Interviewer: The target is a protein kinase domain-containing protein from Cyclophyllidea, with this sequence: MAAKVVPYYSSDEKEAVMNEVEIMCRLRHPRLIQLYDVFVQPDRITLIMELITGGELFERVIDDNFELDEATCEKFMRQILQGVEYIHSQHIVHLDLKPENILCLSRTGFKIKIIDFGLAREVTGGDLRVMFGTPEFVAPEVISFEPVTYATDMWSIGVVCYVL

The starting design is a 67-residue minibinder: RSRAEIFVEGARSRLAPQLAAIARNDPERRAAVRRQFRREIETVLGYAERLGDANGQRVFREVLAEQ

In silico complex, binder last:
């Protein structure tokens, strides 16, 4: 198990961390990091999570000693898409998908997990003014239509695909 | 067709429906969509630089110059 200690200095910061906790508690899938327990303390929140030892997928990609062939890329992409499909099936958008937020389960294997639900939001429909992870709020997807919030995650998958 | 060109084509294919969905009398929302496209290309240019992808850097820089 791994511990993530998140200090907070205001009730707004605490609420943001608890939103991440709430979303992670709803998500259970082989391609997503698992939250096991949470300890709320006066000045910090401690998340007890699945231990993942393989490091960032991006670090493996940029390693000159790692040979990334088409079959390996396909294995990575298939798993990422499976994880995102599950998240979206739960009416949640991740909003911070990027190569750095995909970890390899072990140093030598090809299994991955998606991490960092700190910007994730539940898609309830209707209110287009809900922030979806950009500082300016004005993501075009938010302004237009409901499928637009899922489109943000799909754009991020495109970036990951480019990197691979 | 390179990975960089495939990415740009995909981003443009996503942008056009978004612009079509926005009312013609809302220039700020239309400008916001175009700014988002520029940010997307800048993001992948950053990855192309970290990867050492010279062709990708050239492709993405040409797209940005068109903006």
């Amino acid at each position: 198990m791994a511990a993530k200690v998140v200090p907070y200095y205001s009730s707004d910061e605490k609420e943001a961390v608890m939103n991440e906790v709430e979303i992670m508690c709803r998500l259970r899938h082989p391609r997503l990091i698992q939250l096991y327990d949470v300890f709320v303390q006066p000045d910090r929140i401690t998340l007890i999570m699945e231990l993942i030892t393989g490091g960032e997928l991006f670090e493996r990609v940029i390693d000159d000693n790692f040979e990334l062939d088409e079959a390996t890329c396909e294995k990575f992409m298939r798993q990422i898409l499976q994880g995102v499909e599950y998240i979206h099936s739960q009416h949640i958008v991740h909003l911070d998908l990027k190569p750095e937020n995909i970890l390899c389960l072990s140093r030598t294997g090809f299994k991955i997990k998606i991490i960092d639900f700190g910007l994730a939001r539940e898609v309830t429909g209707g209110d287009l003014r809900v922030m979806f992870g950009t500082p300016e709020f004005v993501a075009p997807e938010v302004i237009s239509f409901e499928p637009v919030t899922y489109a943000t995650d799909m754009w991020s998958i495109g970036v990951v695909c480019y990197v691979l | 067709r390179s990975r960089a060109e495939i990415f740009v084509e995909g981003a443009r294919s996503r942008l056009a429906p978004q612009l079509a969905a926005i009312a013609r009398n809302d220039p700020e929302r239309r400008a916001a969509v175009r700014r988002q496209f520029r940010r997307e290309i800048e993001t992948v240019l950053g990855y192309a630089e970290r990867l050492g992808d010279a062709n990708g850097q050239r492709v993405f820089r040409e797209v940005l110059a068109e903006q």

Where do they meet?

Designer: Every structure and binding change here is a computational prediction, not a measurement. The site is largely hydrophobic. The binder's first helix sets Phe7 and Arg14 against target Trp155, while Arg3 hydrogen-bonds to the backbone of target Tyr162 and Leu164. On its second helix, Glu40 meets target Trp155, Tyr47 lies among target Phe58, Pro99, Glu100, Val159 and Val163, and Val44, Ala48 and Leu51 gather around target Tyr162.

Interviewer: Taking that binder as the working design, what do the mutations Arg3 to Trp and Ala48 to Trp do?

Designer: The variant is predicted to bind far more weakly, and it cannot be placed reliably. Both original residues rest on target Tyr162. Tryptophan may fail to replace Arg3's backbone hydrogen bonds, or overfill the space at Ala48.

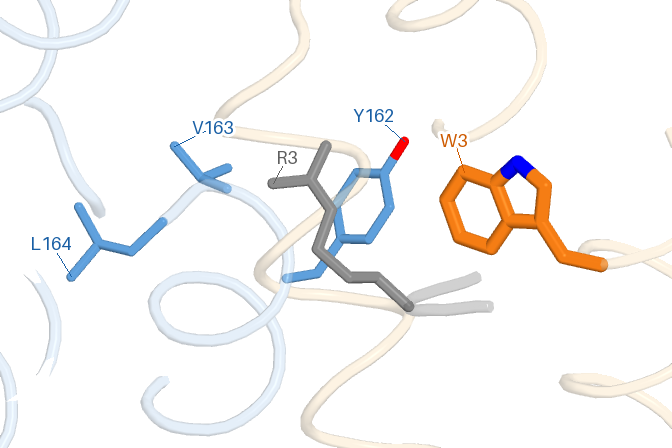
Arg3 to Trp, overlaid on the earlier pose, with the old side chain gray, the new one orange, and target Tyr162, Val163 and Leu164 blue. The close-ups each come from a single predicted structure, whose polar contacts are dashed; the text follows the consensus of the predictions, so the two can differ.

Interviewer: How about Arg14 to Gly with Leu51 to Ile?

Designer: That pair underperforms in silico. Glycine gives up the contact with target Trp155, while isoleucine keeps target Tyr162 but trades Val163 for Phe58. The binder shifts, bringing its Ala11 onto target Trp155 and taking Thr43 off. Glycine could also loosen the first helix.

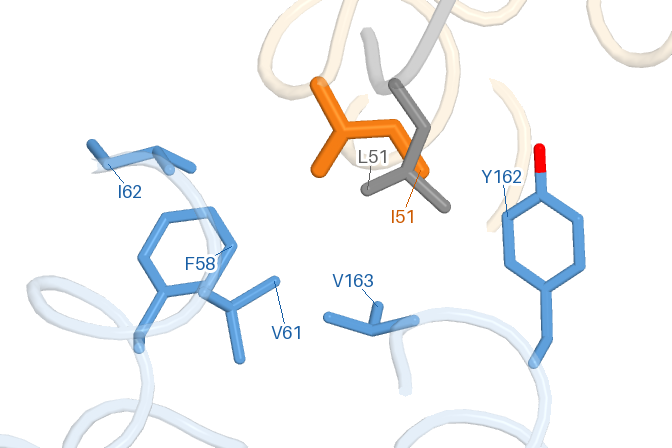
Leu51 to Ile beside target Phe58, Tyr162 and Val163.

Interviewer: And Glu40 to Gln with Arg50 to Gln?

Designer: Predicted binding is about the same, so the working design stays. Gln40 preserves the hydrogen bond and packing with target Trp155. Gln50 still touches target Phe58 but loses the salt bridge to target Glu100. Neither charge seems essential in this pairing.

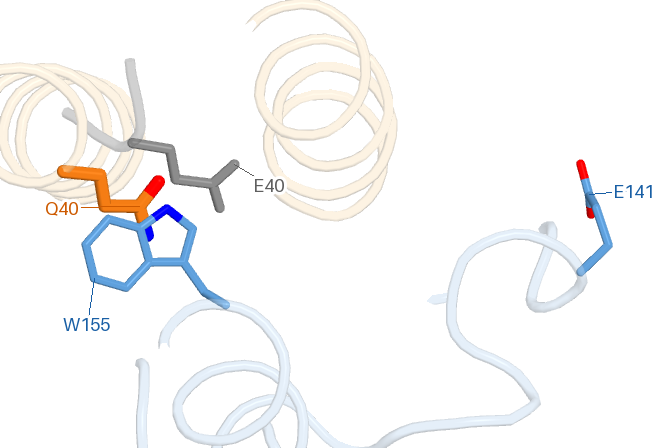
Glu40 to Gln near target Glu141 and Trp155.

Interviewer: What happens with Asn25 to Asp and Leu51 to Met?

Designer: This variant is predicted to bind more tightly, and both mutations enter the working design. In a shifted pose, Met51 keeps leucine's contacts with target Tyr162 and Val163 and adds target Phe58. Its flexible chain plausibly spans that hydrophobic patch better than branched leucine or isoleucine. Loop position 25 has no stable target contact before or after, though an indirect contribution remains possible.

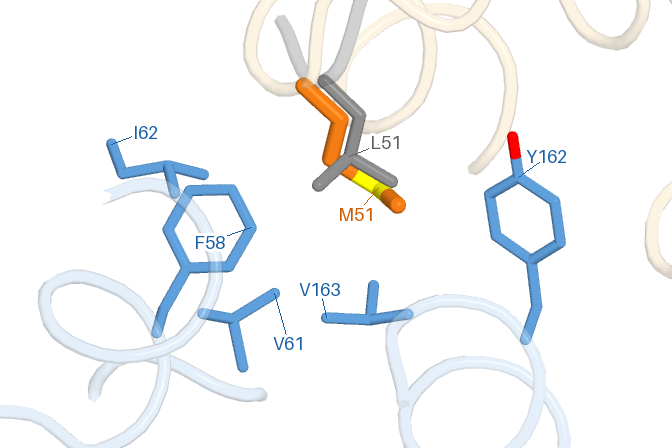
Leu51 to Met among target Phe58, Tyr162 and Val163.

Interviewer: What about Arg3 to Tyr and Ala4 to Lys?

Designer: They underperform badly in silico, leaving no trustworthy pose. In the working design, Arg3 hydrogen-bonds to the backbone of target Tyr162, Val163 and Leu164, which a tyrosine hydroxyl is unlikely to reproduce. Lysine also adds bulk and charge where Ala4 only grazes target Tyr162.

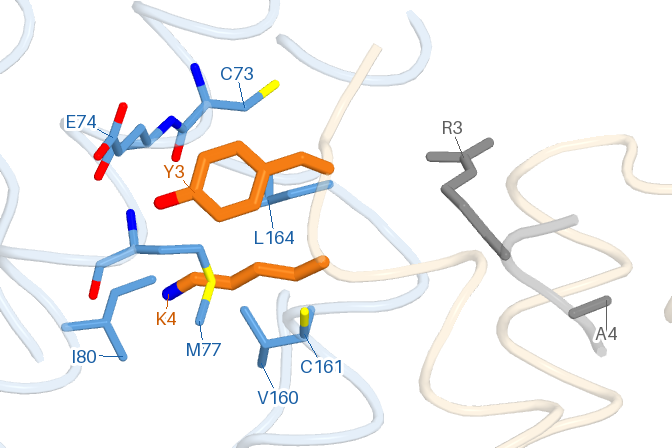
Arg3 to Tyr and Ala4 to Lys, overlaid on the earlier pose, with target residues including Glu74, Cys161 and Leu164.

Interviewer: How does Ala21 to His with Arg50 to Leu fare?

Designer: Much weaker binding is predicted. Ala21, on the first helix, brushes target Pro140 and Glu141, and Arg50 engages target Phe58 and Glu100. After the change the binder moves, and neither replacement holds a steady contact.

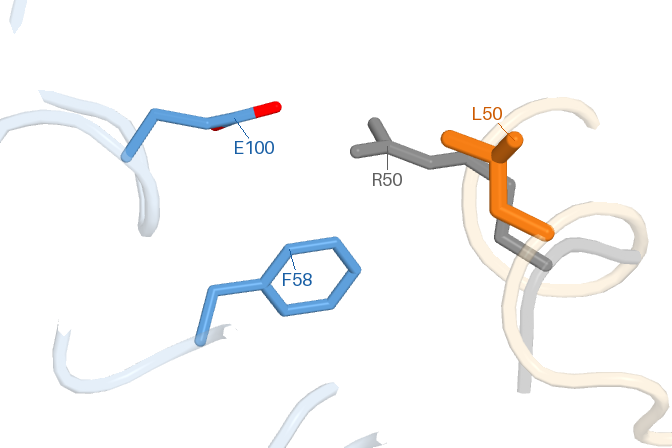
Arg50 to Leu with target Phe58 and Glu100.

Interviewer: And Val44 to Thr with Arg50 to Ser?

Designer: This one underperforms by a wide margin in silico. Thr44 stays on target Tyr162, and Ser50 keeps target Phe58 without the salt bridge. Binder Phe7 gains target Tyr162, while Ala11 and Phe37 replace Thr43 against target Trp155. Since glutamine also lacks that bridge and is tolerated, the cost may lie in serine's small size or threonine's polarity.

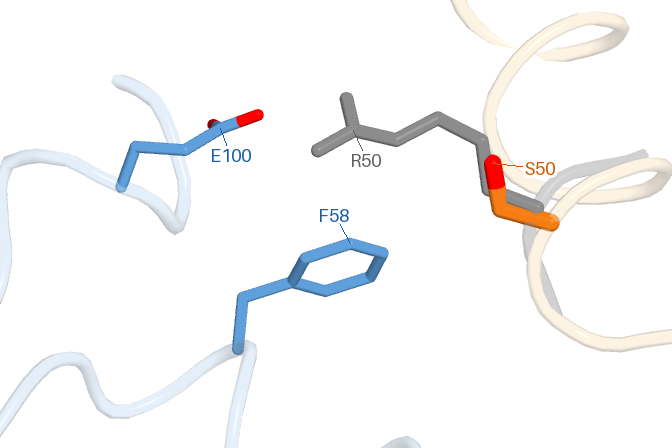
Arg50 to Ser beside target Phe58 and Glu100.

Interviewer: What follows from Ala4 to His and Met51 to Gln?

Designer: The variant is expected to bind far more weakly, and its placement is uncertain. Glutamine would put a polar amide where methionine meets target Phe58, Tyr162 and Val163. Histidine might also crowd target Tyr162, which Ala4 just reaches.

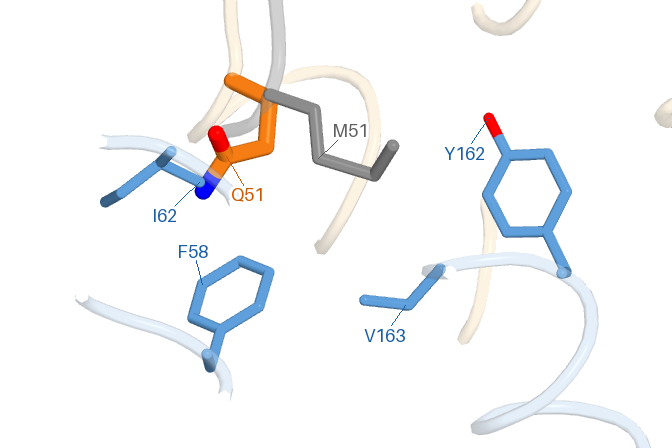
Met51 to Gln, overlaid on the earlier pose, with target Phe58, Ile62, Tyr162 and Val163.

Interviewer: How about Pro17 to Ala and Glu40 to Asp?

Designer: They leave predicted binding essentially unchanged and are not kept. Position 17, in the first helix, has no lasting target contact either way. The pose shifts, and the shorter Asp40 touches target Trp155 without hydrogen-bonding, suggesting that glutamate's bond adds little.

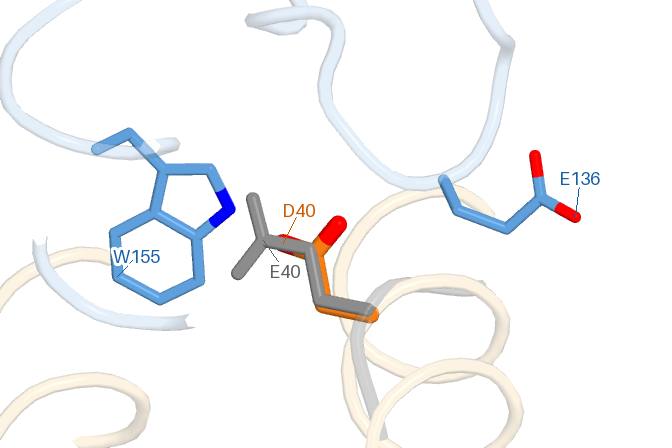
Glu40 to Asp near target Glu136 and Trp155, with the old binder overlaid on the new pose.

Interviewer: And Arg29 to Lys with Gly56 to Asp?

Designer: In silico, that underperforms severely, with no dependable pose. Arg29, on the second helix, lies against target Phe145, and Gly56, on the third, skims target Tyr162. Lysine lacks arginine's flat guanidinium group, and aspartate adds charge where room may be scarce, but either explanation is a guess.

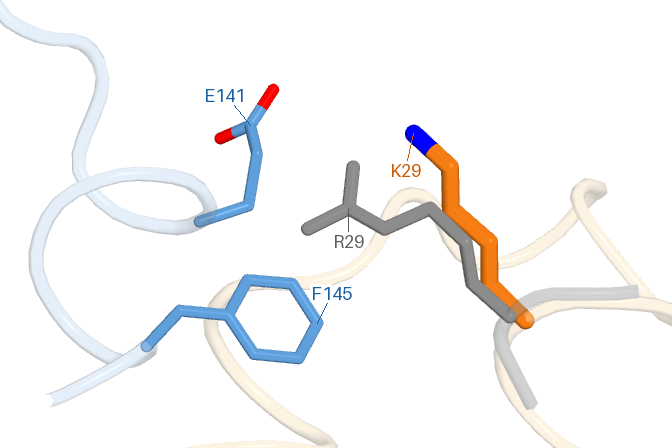
Arg29 to Lys, overlaid on the earlier pose, near target Glu141 and Phe145.

Interviewer: What do Arg38 to Val and Glu40 to Tyr do?

Designer: The variant is predicted to bind far more tightly and becomes the working design. Where glutamate engages only target Trp155, Tyr40 packs against both Trp155 and Val159 and hydrogen-bonds to the Trp155 backbone. A ring with a polar tip seems well suited to this surface. As the pose adjusts, binder Phe7 gains target Tyr162, and Arg14 settles onto target Trp155 as Thr43 leaves it. Neither residue at position 38 steadily touches the target, so tyrosine is the likelier cause, though it is not tested alone.

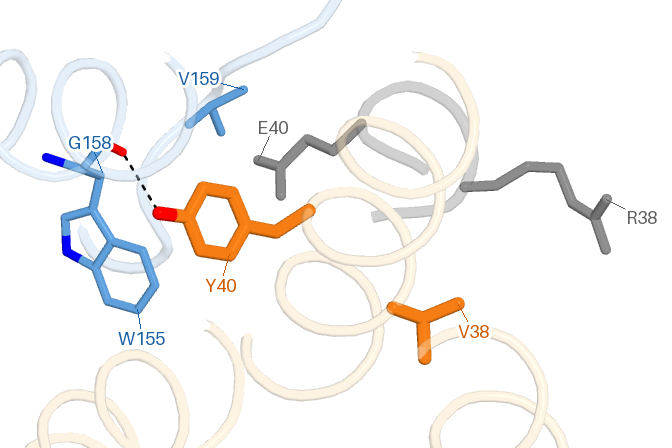
Glu40 to Tyr and Arg38 to Val, with target Trp155, Gly158 and Val159.

Interviewer: What about Arg3 to Phe with Tyr40 to Asn?

Designer: Predicted binding is much weaker, and no reliable arrangement emerges. Phenylalanine's side chain cannot make Arg3's hydrogen bonds to the backbone of target Tyr162 and Val163, and asparagine is probably too short to cover target Trp155 and Val159.

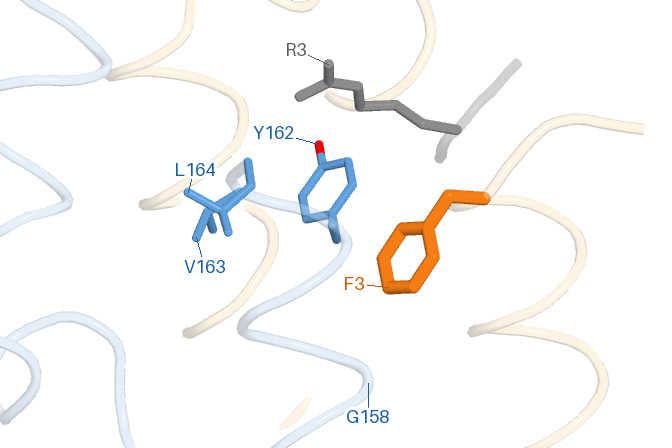
Arg3 to Phe near target Tyr162, Val163 and Leu164.

Interviewer: And Gln36 to Phe with Ala48 to Trp?

Designer: The pair heavily underperforms in silico and has no convincing pose. On the second helix, Gln36 rests against target Ile143 and Ala48 against target Tyr162. Both variants containing Trp48 behave this way, which hints at crowding, although each carries another mutation.

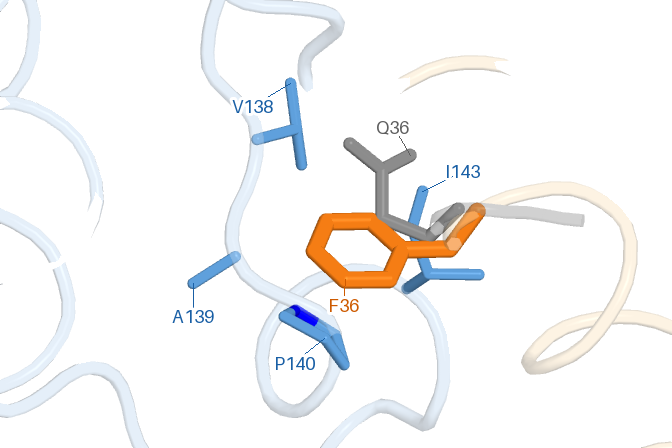
Gln36 to Phe, overlaid on the earlier pose, beside target Pro140 and Ile143.

Interviewer: How do Tyr40 to Phe and Arg50 to Lys compare?

Designer: Together they are predicted to bind far more weakly. Phe40 retains the packing on target Trp155 and Val159 but loses the backbone hydrogen bond. Lys50 retains target Phe58 but loses the bridge to Glu100. Binder Ala11 gains target Trp155, while Arg3 loses its bond to target Val163. Preserving the packing is apparently not enough.

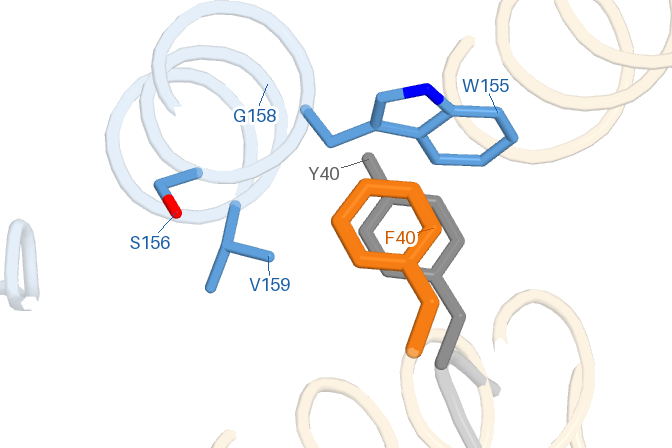
Tyr40 to Phe beside target Trp155, Gly158 and Val159.

Interviewer: What of Tyr40 to Asn with Thr43 to Glu?

Designer: That variant underperforms greatly in silico. Asn40 still touches target Trp155 but gives up the hydrogen bond and target Val159. Glu43 loses threonine's contacts with target Glu136 and Phe137, perhaps through repulsion between the glutamates. The binder shifts, and its Ala11 meets target Trp155.

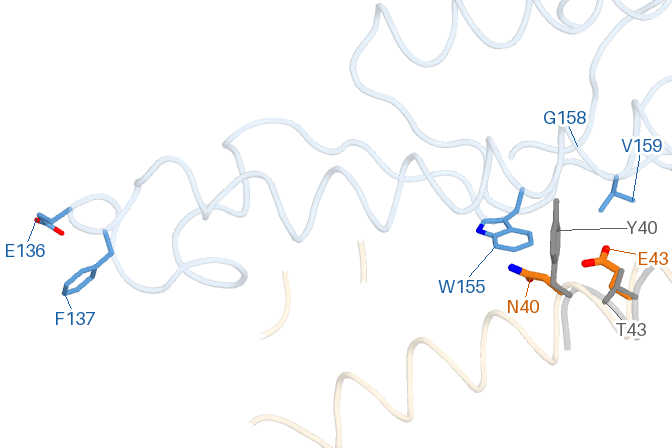
Tyr40 to Asn and Thr43 to Glu, with target Glu136, Phe137, Trp155 and Val159.

Interviewer: And Arg14 to Tyr with Tyr40 to Phe?

Designer: The prediction is far weaker binding. Both new rings touch target Trp155, but position 14 loses its salt bridge to target Glu141, and position 40 loses its hydrogen bond and target Val159. Arg3's bond to target Val163 also goes. New packing, from binder Ala11 and Leu15 on target Trp155 and binder Val44 on target Val159, does not appear to compensate.

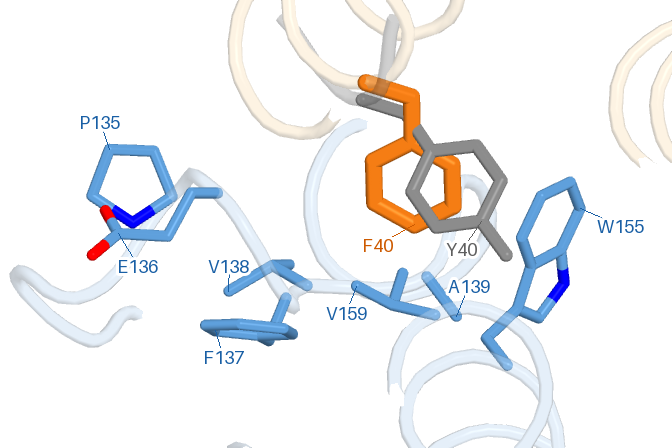
Tyr40 to Phe with target residues including Phe137, Trp155 and Val159.

Interviewer: What happens with Arg14 to Phe and Leu15 to Ile?

Designer: They underperform sharply in silico. Phe14 stays on target Trp155, and Ile15 packs there where leucine only grazes it. However, the salt bridge to target Glu141 disappears, along with Arg3's bond to target Val163 and Phe7's contact with target Tyr162. A ring seems to do only part of Arg14's job.

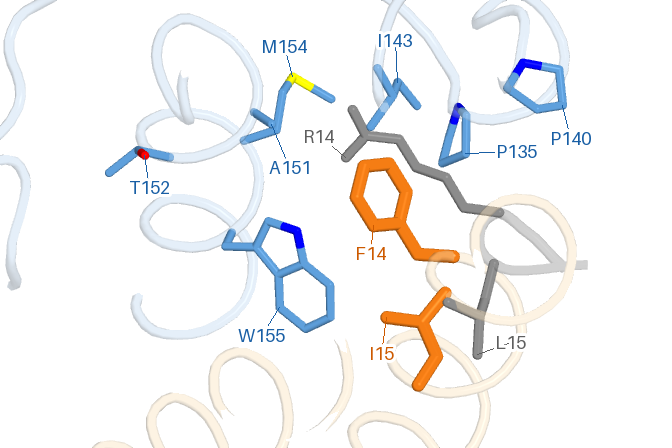
Arg14 to Phe and Leu15 to Ile near target Pro140, Met154 and Trp155.

Interviewer: How about Ala11 to Tyr and Gln18 to Arg?

Designer: This variant is predicted to bind much more weakly. Tyr11 makes fuller contact with target Trp155 than alanine does, while Arg18 loses glutamine's light touches on target Pro140, Glu141 and Trp155. Binder Phe7 also leaves target Tyr162. These modest changes do not readily explain so large a drop.

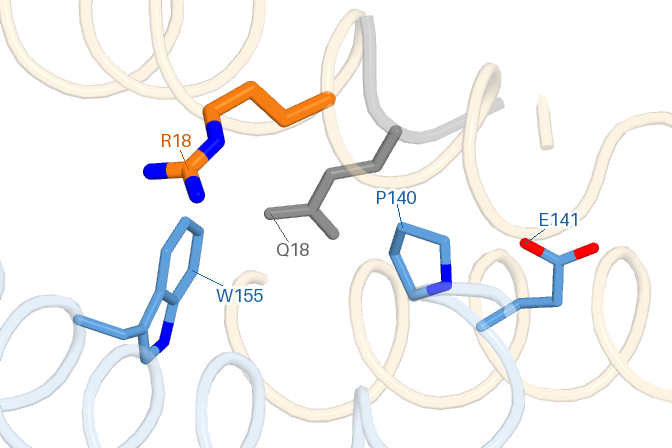
Gln18 to Arg with target Pro140, Glu141 and Trp155.

Interviewer: Which design comes out best overall?

Designer: The one carrying Asn25 to Asp, Arg38 to Val, Glu40 to Tyr and Leu51 to Met. It has a confidently modelled interface and is predicted to bind far more tightly than the start. Its sequence is: RSRAEIFVEGARSRLAPQLAAIARDDPERRAAVRRQFVRYIETVLGYAERMGDANGQRVFREVLAEQ

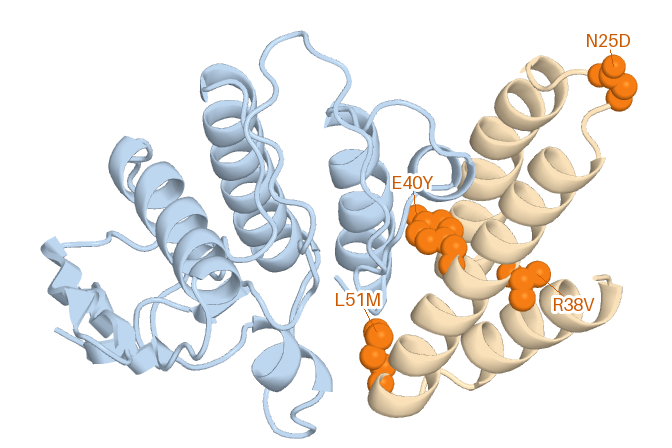
The final complex, with the target pale blue, the binder pale orange and the side chains that differ from the start as orange spheres.

Interviewer: So what does this target want from a binder?

Designer: The predictions favor hydrophobic coverage of target Trp155, Val159, Tyr162, Val163 and Phe58, secured by well-placed polar groups. On the binder, that means tyrosine at 40, offering both a ring and a hydroxyl, and flexible methionine at 51, which ends up against target Phe58 and Val163. Arginine is favored at 3 for backbone hydrogen bonds, and at 14 and 50 for packing combined with salt bridges to target Glu141 and Glu100 respectively, although glutamine at 50 is tolerated in one pairing.

Binder Phe7, Tyr47 and Phe60 supply further aromatic packing, and Asp53 hydrogen-bonds to target Tyr162, but no variant tests them. Because the mutations all come in pairs, the cautions are inferences too. The predictions disfavor aromatic replacements for Arg3 or Arg14, bulk at 4 or 48, polar residues at 44 or 51, an acid at 43, and exchanging Tyr40 for a side chain without its hydroxyl-bearing ring.